Target, a DUF370 domain-containing protein from Christensenella: MILHLGGDYFVKTKEILVILDYEEAARNKDTSLFLKGLETTALSGEPRAVVVTEEYGTKKAYLSPISPRTLLRRSNGDGDAFLRQDPQG

Starting design, a 90-residue minibinder: SKIYAIAFFLNSKYEEEANSSAVEITLESDGSTARIEPPPNGVSLEIESPKLTEYFLKKLEKIFEAAEKMSAEEFFNYLISIVKEFEKEQ

The site centered on a target strand running from Leu17 to Asp21. The binder's first strand paired with it, through a backbone hydrogen bond between binder Ala7 and target Ile19. On one side, the binder's first helix lay against target Leu20, Asn28, Thr31 and Phe34. On the other, the binder met the target helix bearing Pro68, Arg69 and Ser75.

All structures and binding effects here are model predictions, not experimental findings. Each variant was made from, and compared with, the best design at that point, called the parent sequence. All mutations were in the binder.

## Variant 1: F9W+E54Q

The F9W+E54Q variant's affinity was estimated to be higher than that of the starting design. On the binder's first helix, Glu54 had only grazed target Asn28, whereas Gln54 hydrogen-bonded to it and to both the side chain and backbone of target Glu24. A neutral amide plausibly suited that acidic neighbor better. On the first strand, Trp9 kept target Ile16 and exchanged Ser75 for Thr13 and Lys14. This comparison could not separate the two mutations, and both were carried forward.

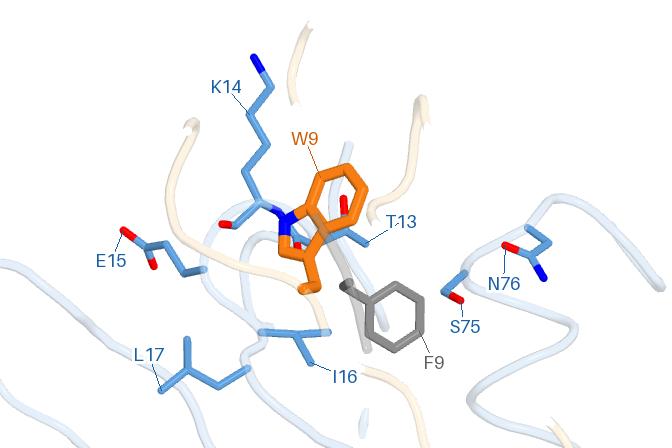
F9W, with the old side chain in gray, the new one in orange and target residues including Thr13, Lys14, Ile16 and Ser75 in blue. Here and below, any dashes link polar atoms that lie close in one sampled model; some don't hold up in repeat predictions, and the text doesn't count them.

## Variant 2: Q54Y

Taken on its own, Q54Y was predicted to disfavor binding. Tyrosine gave up the glutamine's hydrogen bonds to target Glu24 and Asn28 and only brushed Asp30. The binder also shifted, gaining contacts with target Leu72 and Ser75 but losing packing against Pro68, Glu24 and Asn28. The bulky ring probably could not reproduce the amide's bonding geometry. Gln54 stayed.

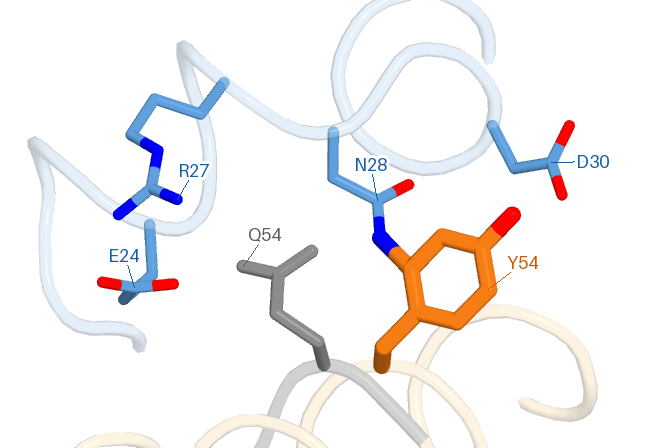
Q54Y beside target Glu24, Arg27, Asn28 and Asp30.

## Variant 3: A5S+Q54R

Modelled binding strength for A5S+Q54R was lower than for the parent sequence. On the binder's first strand, Ser5 kept the alanine's contact with target Pro68 but lost Leu72. Binder Arg54 formed a salt bridge with target Glu24 and a backbone hydrogen bond to Asn28, but brought its positive charge close to target Arg27. Either that repulsion or the reduced nonpolar packing may have contributed, and neither mutation was kept.

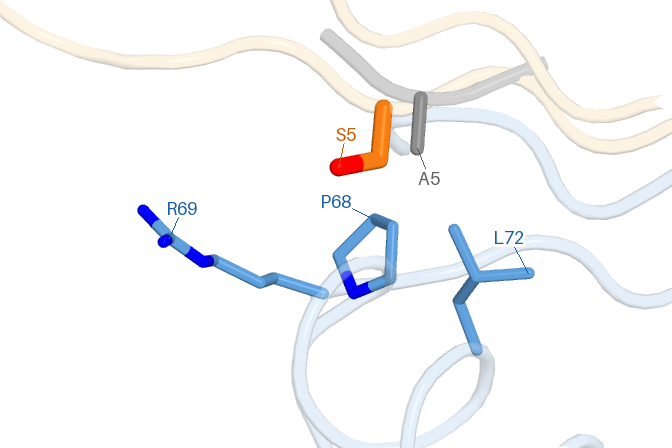
A5S with target Pro68, Arg69 and Leu72.

## Variant 4: I3Y

When introduced into this binder, I3Y impaired predicted binding. Ile3, in the loop before the binder's first strand, had packed against target Arg69, while tyrosine found no stable contact. The compact aliphatic side chain may have rested more easily along the arginine's hydrocarbon stem. Ile3 was retained.

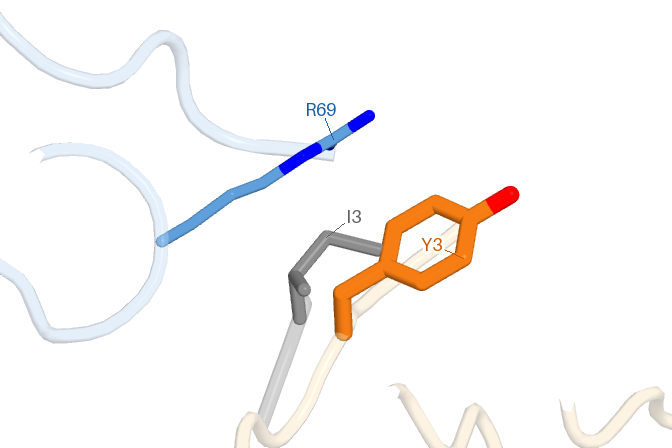
I3Y near target Arg69.

## Variant 5: L57A

In the model, the L57A variant engaged the target far less strongly than the parent sequence did. From the binder's first helix, Leu57 had nestled among target Leu20, Glu24 and Asn28, with a backbone hydrogen bond to Thr31. Alanine scarcely reached Asn28 and Thr31, and binder Thr53 also lost contact with target Glu24. Shortening the side chain probably left a hollow in the interface, and Leu57 stayed.

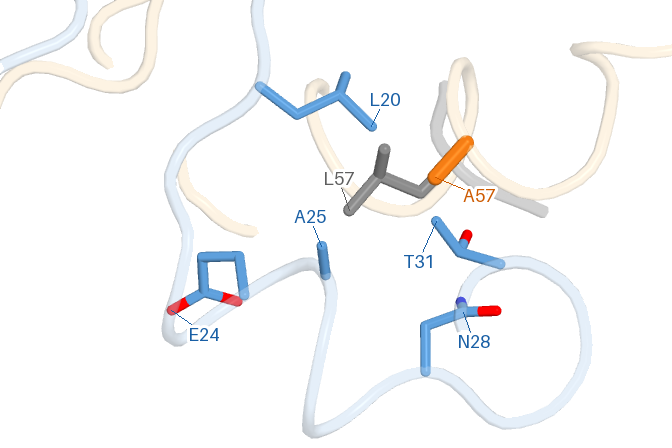
L57A among target Leu20, Glu24, Asn28 and Thr31.

## Variant 6: N11D

N11D on the binder left computed binding about flat against the parent sequence. Asn11, in the loop after the binder's first strand, had made only glancing contact with target Lys14 and Glu15, and aspartate held no lasting contact. There was apparently little to lose, and the new charge found no partner. The mutation was not adopted.

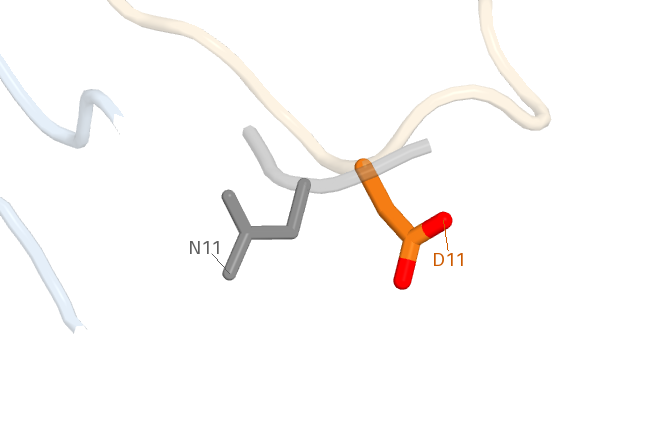
N11D, with the old binder laid onto the new pose and no target residue close enough to draw.

## Variant 7: S12E+L57R

The S12E+L57R variant's affinity was estimated to be far lower than that of the parent sequence. The binder could not be placed reliably on the target, so the new contacts were unknown. Binder Ser12, a loop residue, had only skimmed target Lys14, whereas Leu57 had packed against target Leu20, Glu24 and Asn28. Forcing a charge into the leucine's place seemed the likelier cause, although neither mutation was tested alone. Both were dropped.

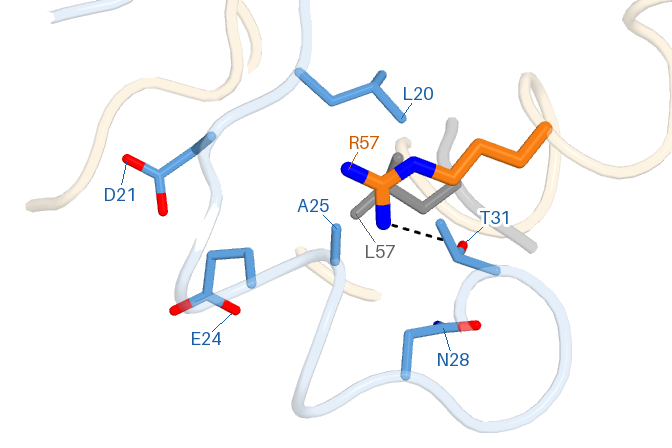
L57R with target Leu20, Asp21, Glu24, Asn28 and Thr31.

## Variant 8: W9F

Taken on its own, W9F was predicted to favor binding. Like tryptophan, the restored phenylalanine touched target Thr13 and Ile16, but it left Lys14, reached Ile19 and Ser75, and made a backbone hydrogen bond with Leu17. The smaller ring seemed to let the strands pair more closely. Binder Ser44 also gained contact with target Leu72, and Gln54 engaged target Asn28 more fully.

This became the parent sequence. It differed from the start only by E54Q, so that mutation accounted for the predicted gain in the first variant.

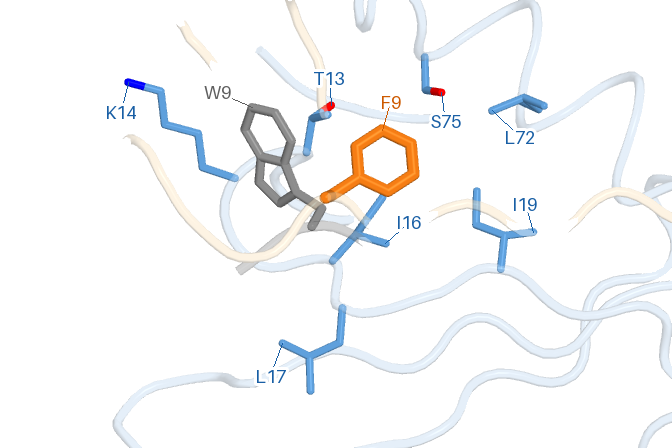
W9F with target Thr13, Ile16, Leu17, Ile19 and Ser75.

## Variant 9: T53Y

Predicted binding strength for T53Y was higher than for the parent sequence. Thr53, on the binder's first helix, had packed only against target Glu24. Tyrosine kept that contact, lay against target Asp21 and hydrogen-bonded to its backbone. The ring's reach and its hydroxyl probably outweighed the packing lost between binder Gln54 and target Asn28, and between binder Glu61 and target Phe34. T53Y was carried forward.

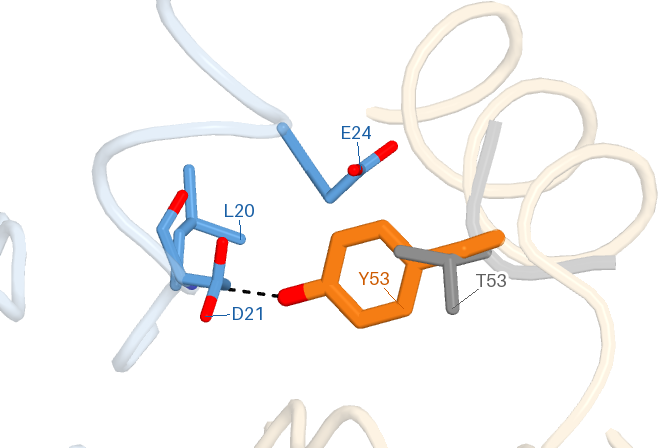
T53Y beside target Leu20, Asp21 and Glu24.

## Variant 10: L57Y

When introduced into this binder, L57Y severely impaired modelled binding. Tyrosine retained the leucine's contacts, added packing against target Ala25 and Thr31, and hydrogen-bonded to the backbone of Asp21. However, binder Tyr53 lost its own bond to that backbone, and binder Lys2 lost its salt bridge with target Glu23. The ring may have crowded a space suited to leucine, though the contacts did not fully explain so large a drop. Leu57 was kept.

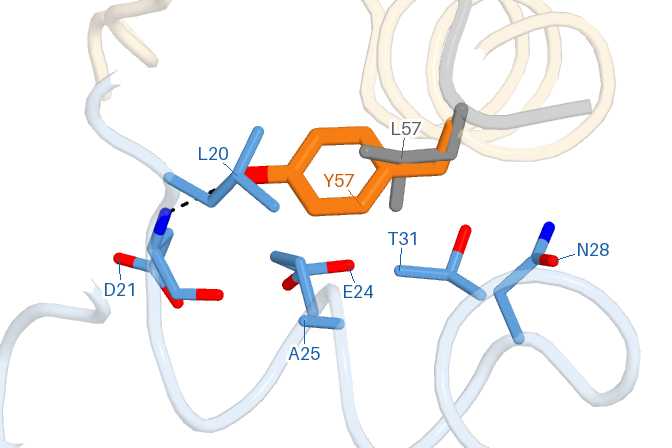
L57Y among target Leu20, Asp21, Glu24, Ala25, Asn28 and Thr31.

## Variant 11: F9D

The F9D variant was predicted to engage the target less strongly than the parent sequence did. Aspartate preserved the backbone hydrogen bond with target Leu17 but lost the ring's packing against Ile16, Leu17, Ile19 and Ser75. New contacts elsewhere, including a backbone bond between binder Leu10 and target Ile16, did not compensate. A short, charged side chain was presumably a poor match for this largely nonpolar patch. Phe9 stayed.

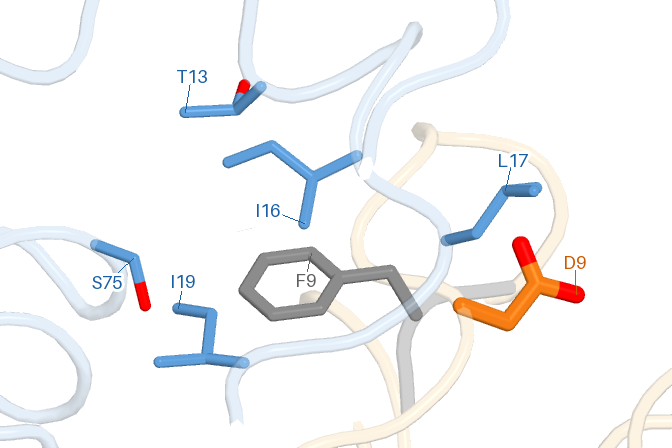
F9D with target Ile16, Leu17, Ile19 and Ser75.

## Variant 12: A5Y

A5Y on the binder moved computed binding up from that of the parent sequence. Alanine had touched target Pro68 and Arg69, while tyrosine packed against Arg69 alone, and binder Glu46 lost its salt bridge to that arginine. Across the interface, binder Leu60 and Glu61 gained packing against target Phe34, as did Gln54 against target Asn28. Aromatic rings often sit well against arginine, but the benefit may also have come from a better-seated helix. A5Y joined the parent sequence.

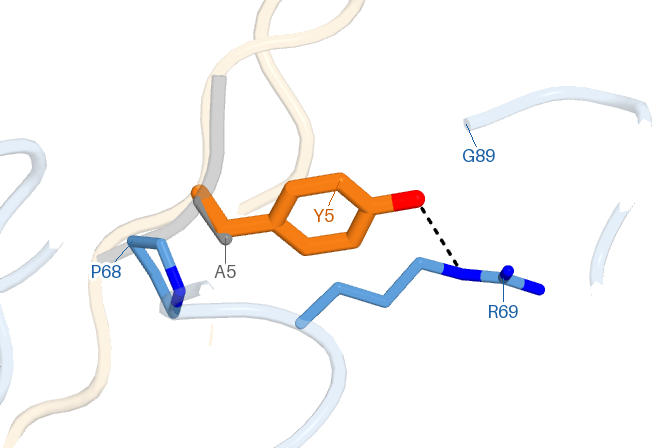
A5Y near target Pro68 and Arg69.

## Variant 13: A7I

The A7I variant's affinity was estimated to be close to that of the parent sequence. Isoleucine kept the strand-pairing hydrogen bond with target Ile19 and added packing against Ile19, Pro68 and Leu72. Meanwhile, binder Ile6, Phe9 and Asn11 lost contacts with target Val18, Leu17 and Ile16, respectively. The local gain seemed to be offset along the strand, and Ala7 remained.

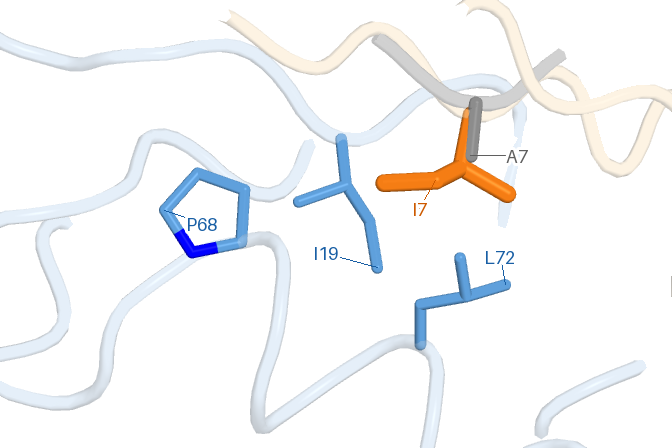
A7I with target Ile19, Pro68 and Leu72.

## Variant 14: Y53R

Taken on its own, Y53R was predicted to disfavor binding strongly. Arginine formed a salt bridge with target Glu24 but gave up the tyrosine's packing and its hydrogen bond to the Asp21 backbone. Binder Ile6 also lost target Val18 and Leu20, and Asn11 lost its bond to target Ile16, although binder Glu15 gained a salt bridge with target Lys14. Charge pairing apparently could not replace the ring's fit, so Tyr53 was retained.

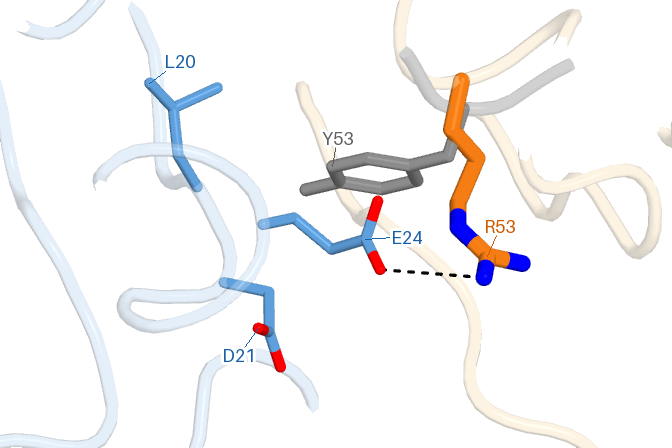
Y53R beside target Leu20, Asp21 and Glu24.

## Variant 15: N11P

Modelled binding strength for N11P was roughly level with the parent sequence. Proline kept this binder loop against target Lys14 but could not donate the asparagine's hydrogen bond to the backbone of target Ile16. That bond may have been worth little, or a stiffer loop may have made up for it. The parent sequence was unchanged.

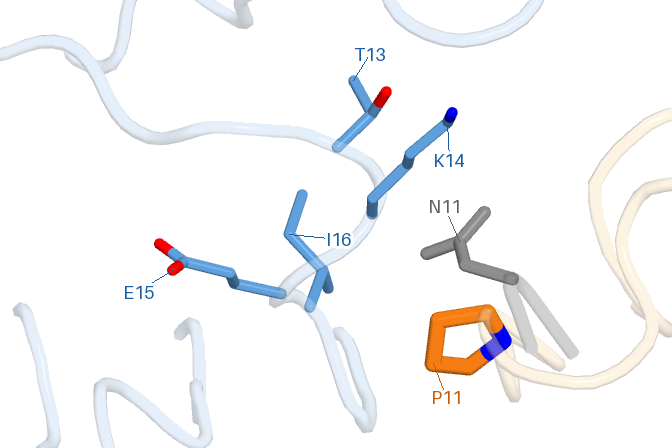
N11P near target Thr13, Lys14, Glu15 and Ile16.

## Variant 16: F64L

When introduced into this binder, F64L had little effect on predicted binding. Phe64, on the binder's first helix, had covered target Leu17, Val18 and Phe34, and leucine reached the same residues. This nonpolar patch appeared not to require an aromatic partner. With no clear gain, Phe64 stayed.

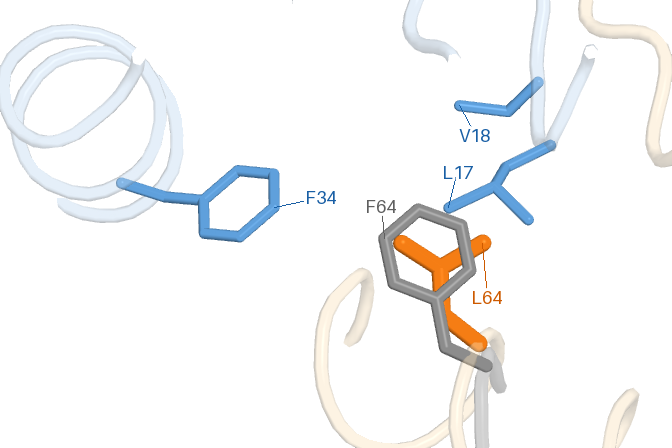
F64L with target Leu17, Val18 and Phe34.

## Variant 17: F64I

In the model, the F64I variant engaged the target about as strongly as the parent sequence did. Isoleucine, which branches nearer the backbone, kept contact with target Phe34 but lost Leu17 and Val18. This suggested that a hydrophobic contact with Phe34 was sufficient here. The mutation was not carried forward.

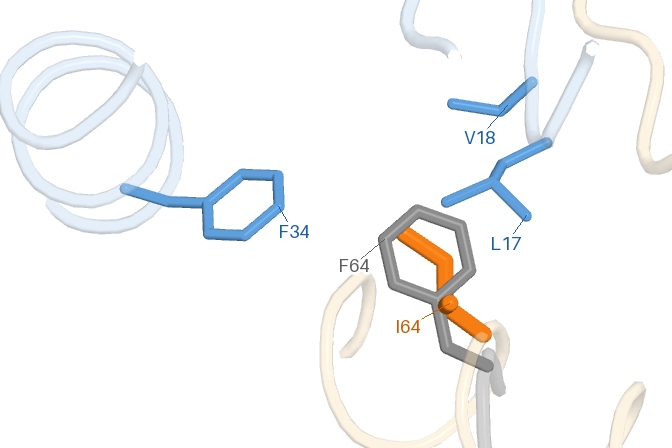
F64I with target Leu17, Val18 and Phe34.

## Variant 18: Y4W+F64M

Y4W+F64M on the binder left computed binding essentially flat against the parent sequence. On the binder's first strand, Trp4 kept the tyrosine's packing against target Glu24 and added Asp21. Binder Met64 held target Leu17 and Phe34 but lost Val18. These conservative mutations may each have been neutral, or small effects may have cancelled. Neither was kept.

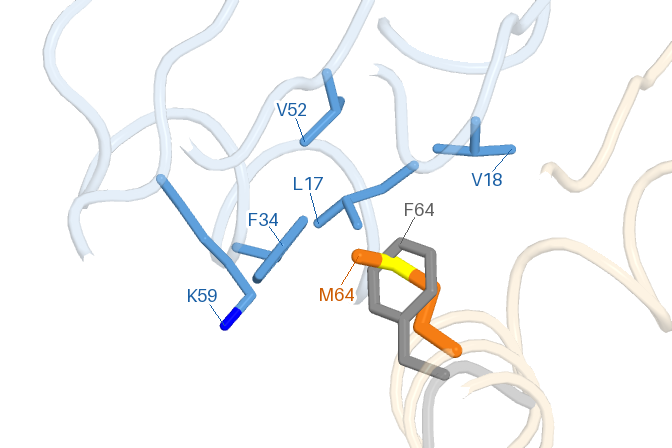
F64M with target residues including Leu17, Val18 and Phe34.

## The resulting design

The best design overall was variant 12, carrying A5Y+T53Y+E54Q relative to the start: SKIYYIAFFLNSKYEEEANSSAVEITLESDGSTARIEPPPNGVSLEIESPKLYQYFLKKLEKIFEAAEKMSAEEFFNYLISIVKEFEKEQ

Its predicted binding was far better than that of the starting design, and its interface was modelled with confidence.

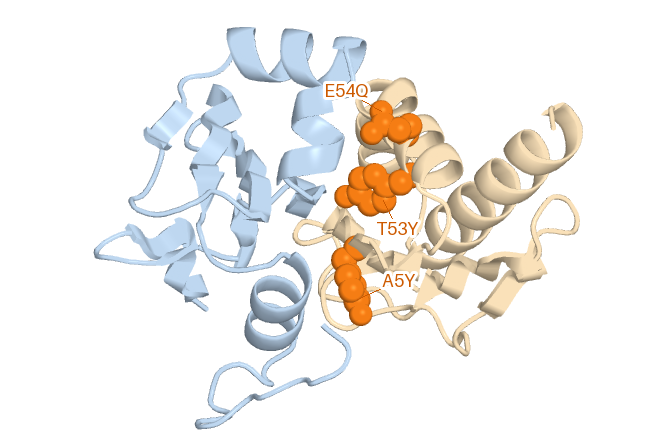
The final complex, with the target in pale blue, the binder in pale orange and the side chains changed by A5Y+T53Y+E54Q as orange spheres.

The predictions favored a binder strand paired with the backbone of target Leu17 and Ile19, through binder positions 9 and 7. At position 9, phenylalanine suited the surface around target Ile16 and Ile19 better than tryptophan or aspartate did. Near target Arg69, the preferred binder residues were isoleucine over tyrosine at position 3 and tyrosine over alanine at position 5.

On the binder helix, the predictions favored tyrosine at position 53 to reach target Asp21, a neutral glutamine at 54 to hydrogen-bond with target Glu24 and Asn28, and a medium-sized aliphatic leucine at 57 against target Leu20. Binder position 64 accepted each hydrophobic residue tried, and positions 4, 7 and 11 tolerated the changes made.

The changes most clearly disfavored were shrinking binder Leu57 to alanine, enlarging it to tyrosine and replacing Tyr53 with arginine. Arginine at 57 was also suspect, though seen only alongside another mutation. Added contacts or salt bridges did not reliably help, and the predictions appeared to favor side chains that fit their own patch while leaving both strand and helix seated on the target.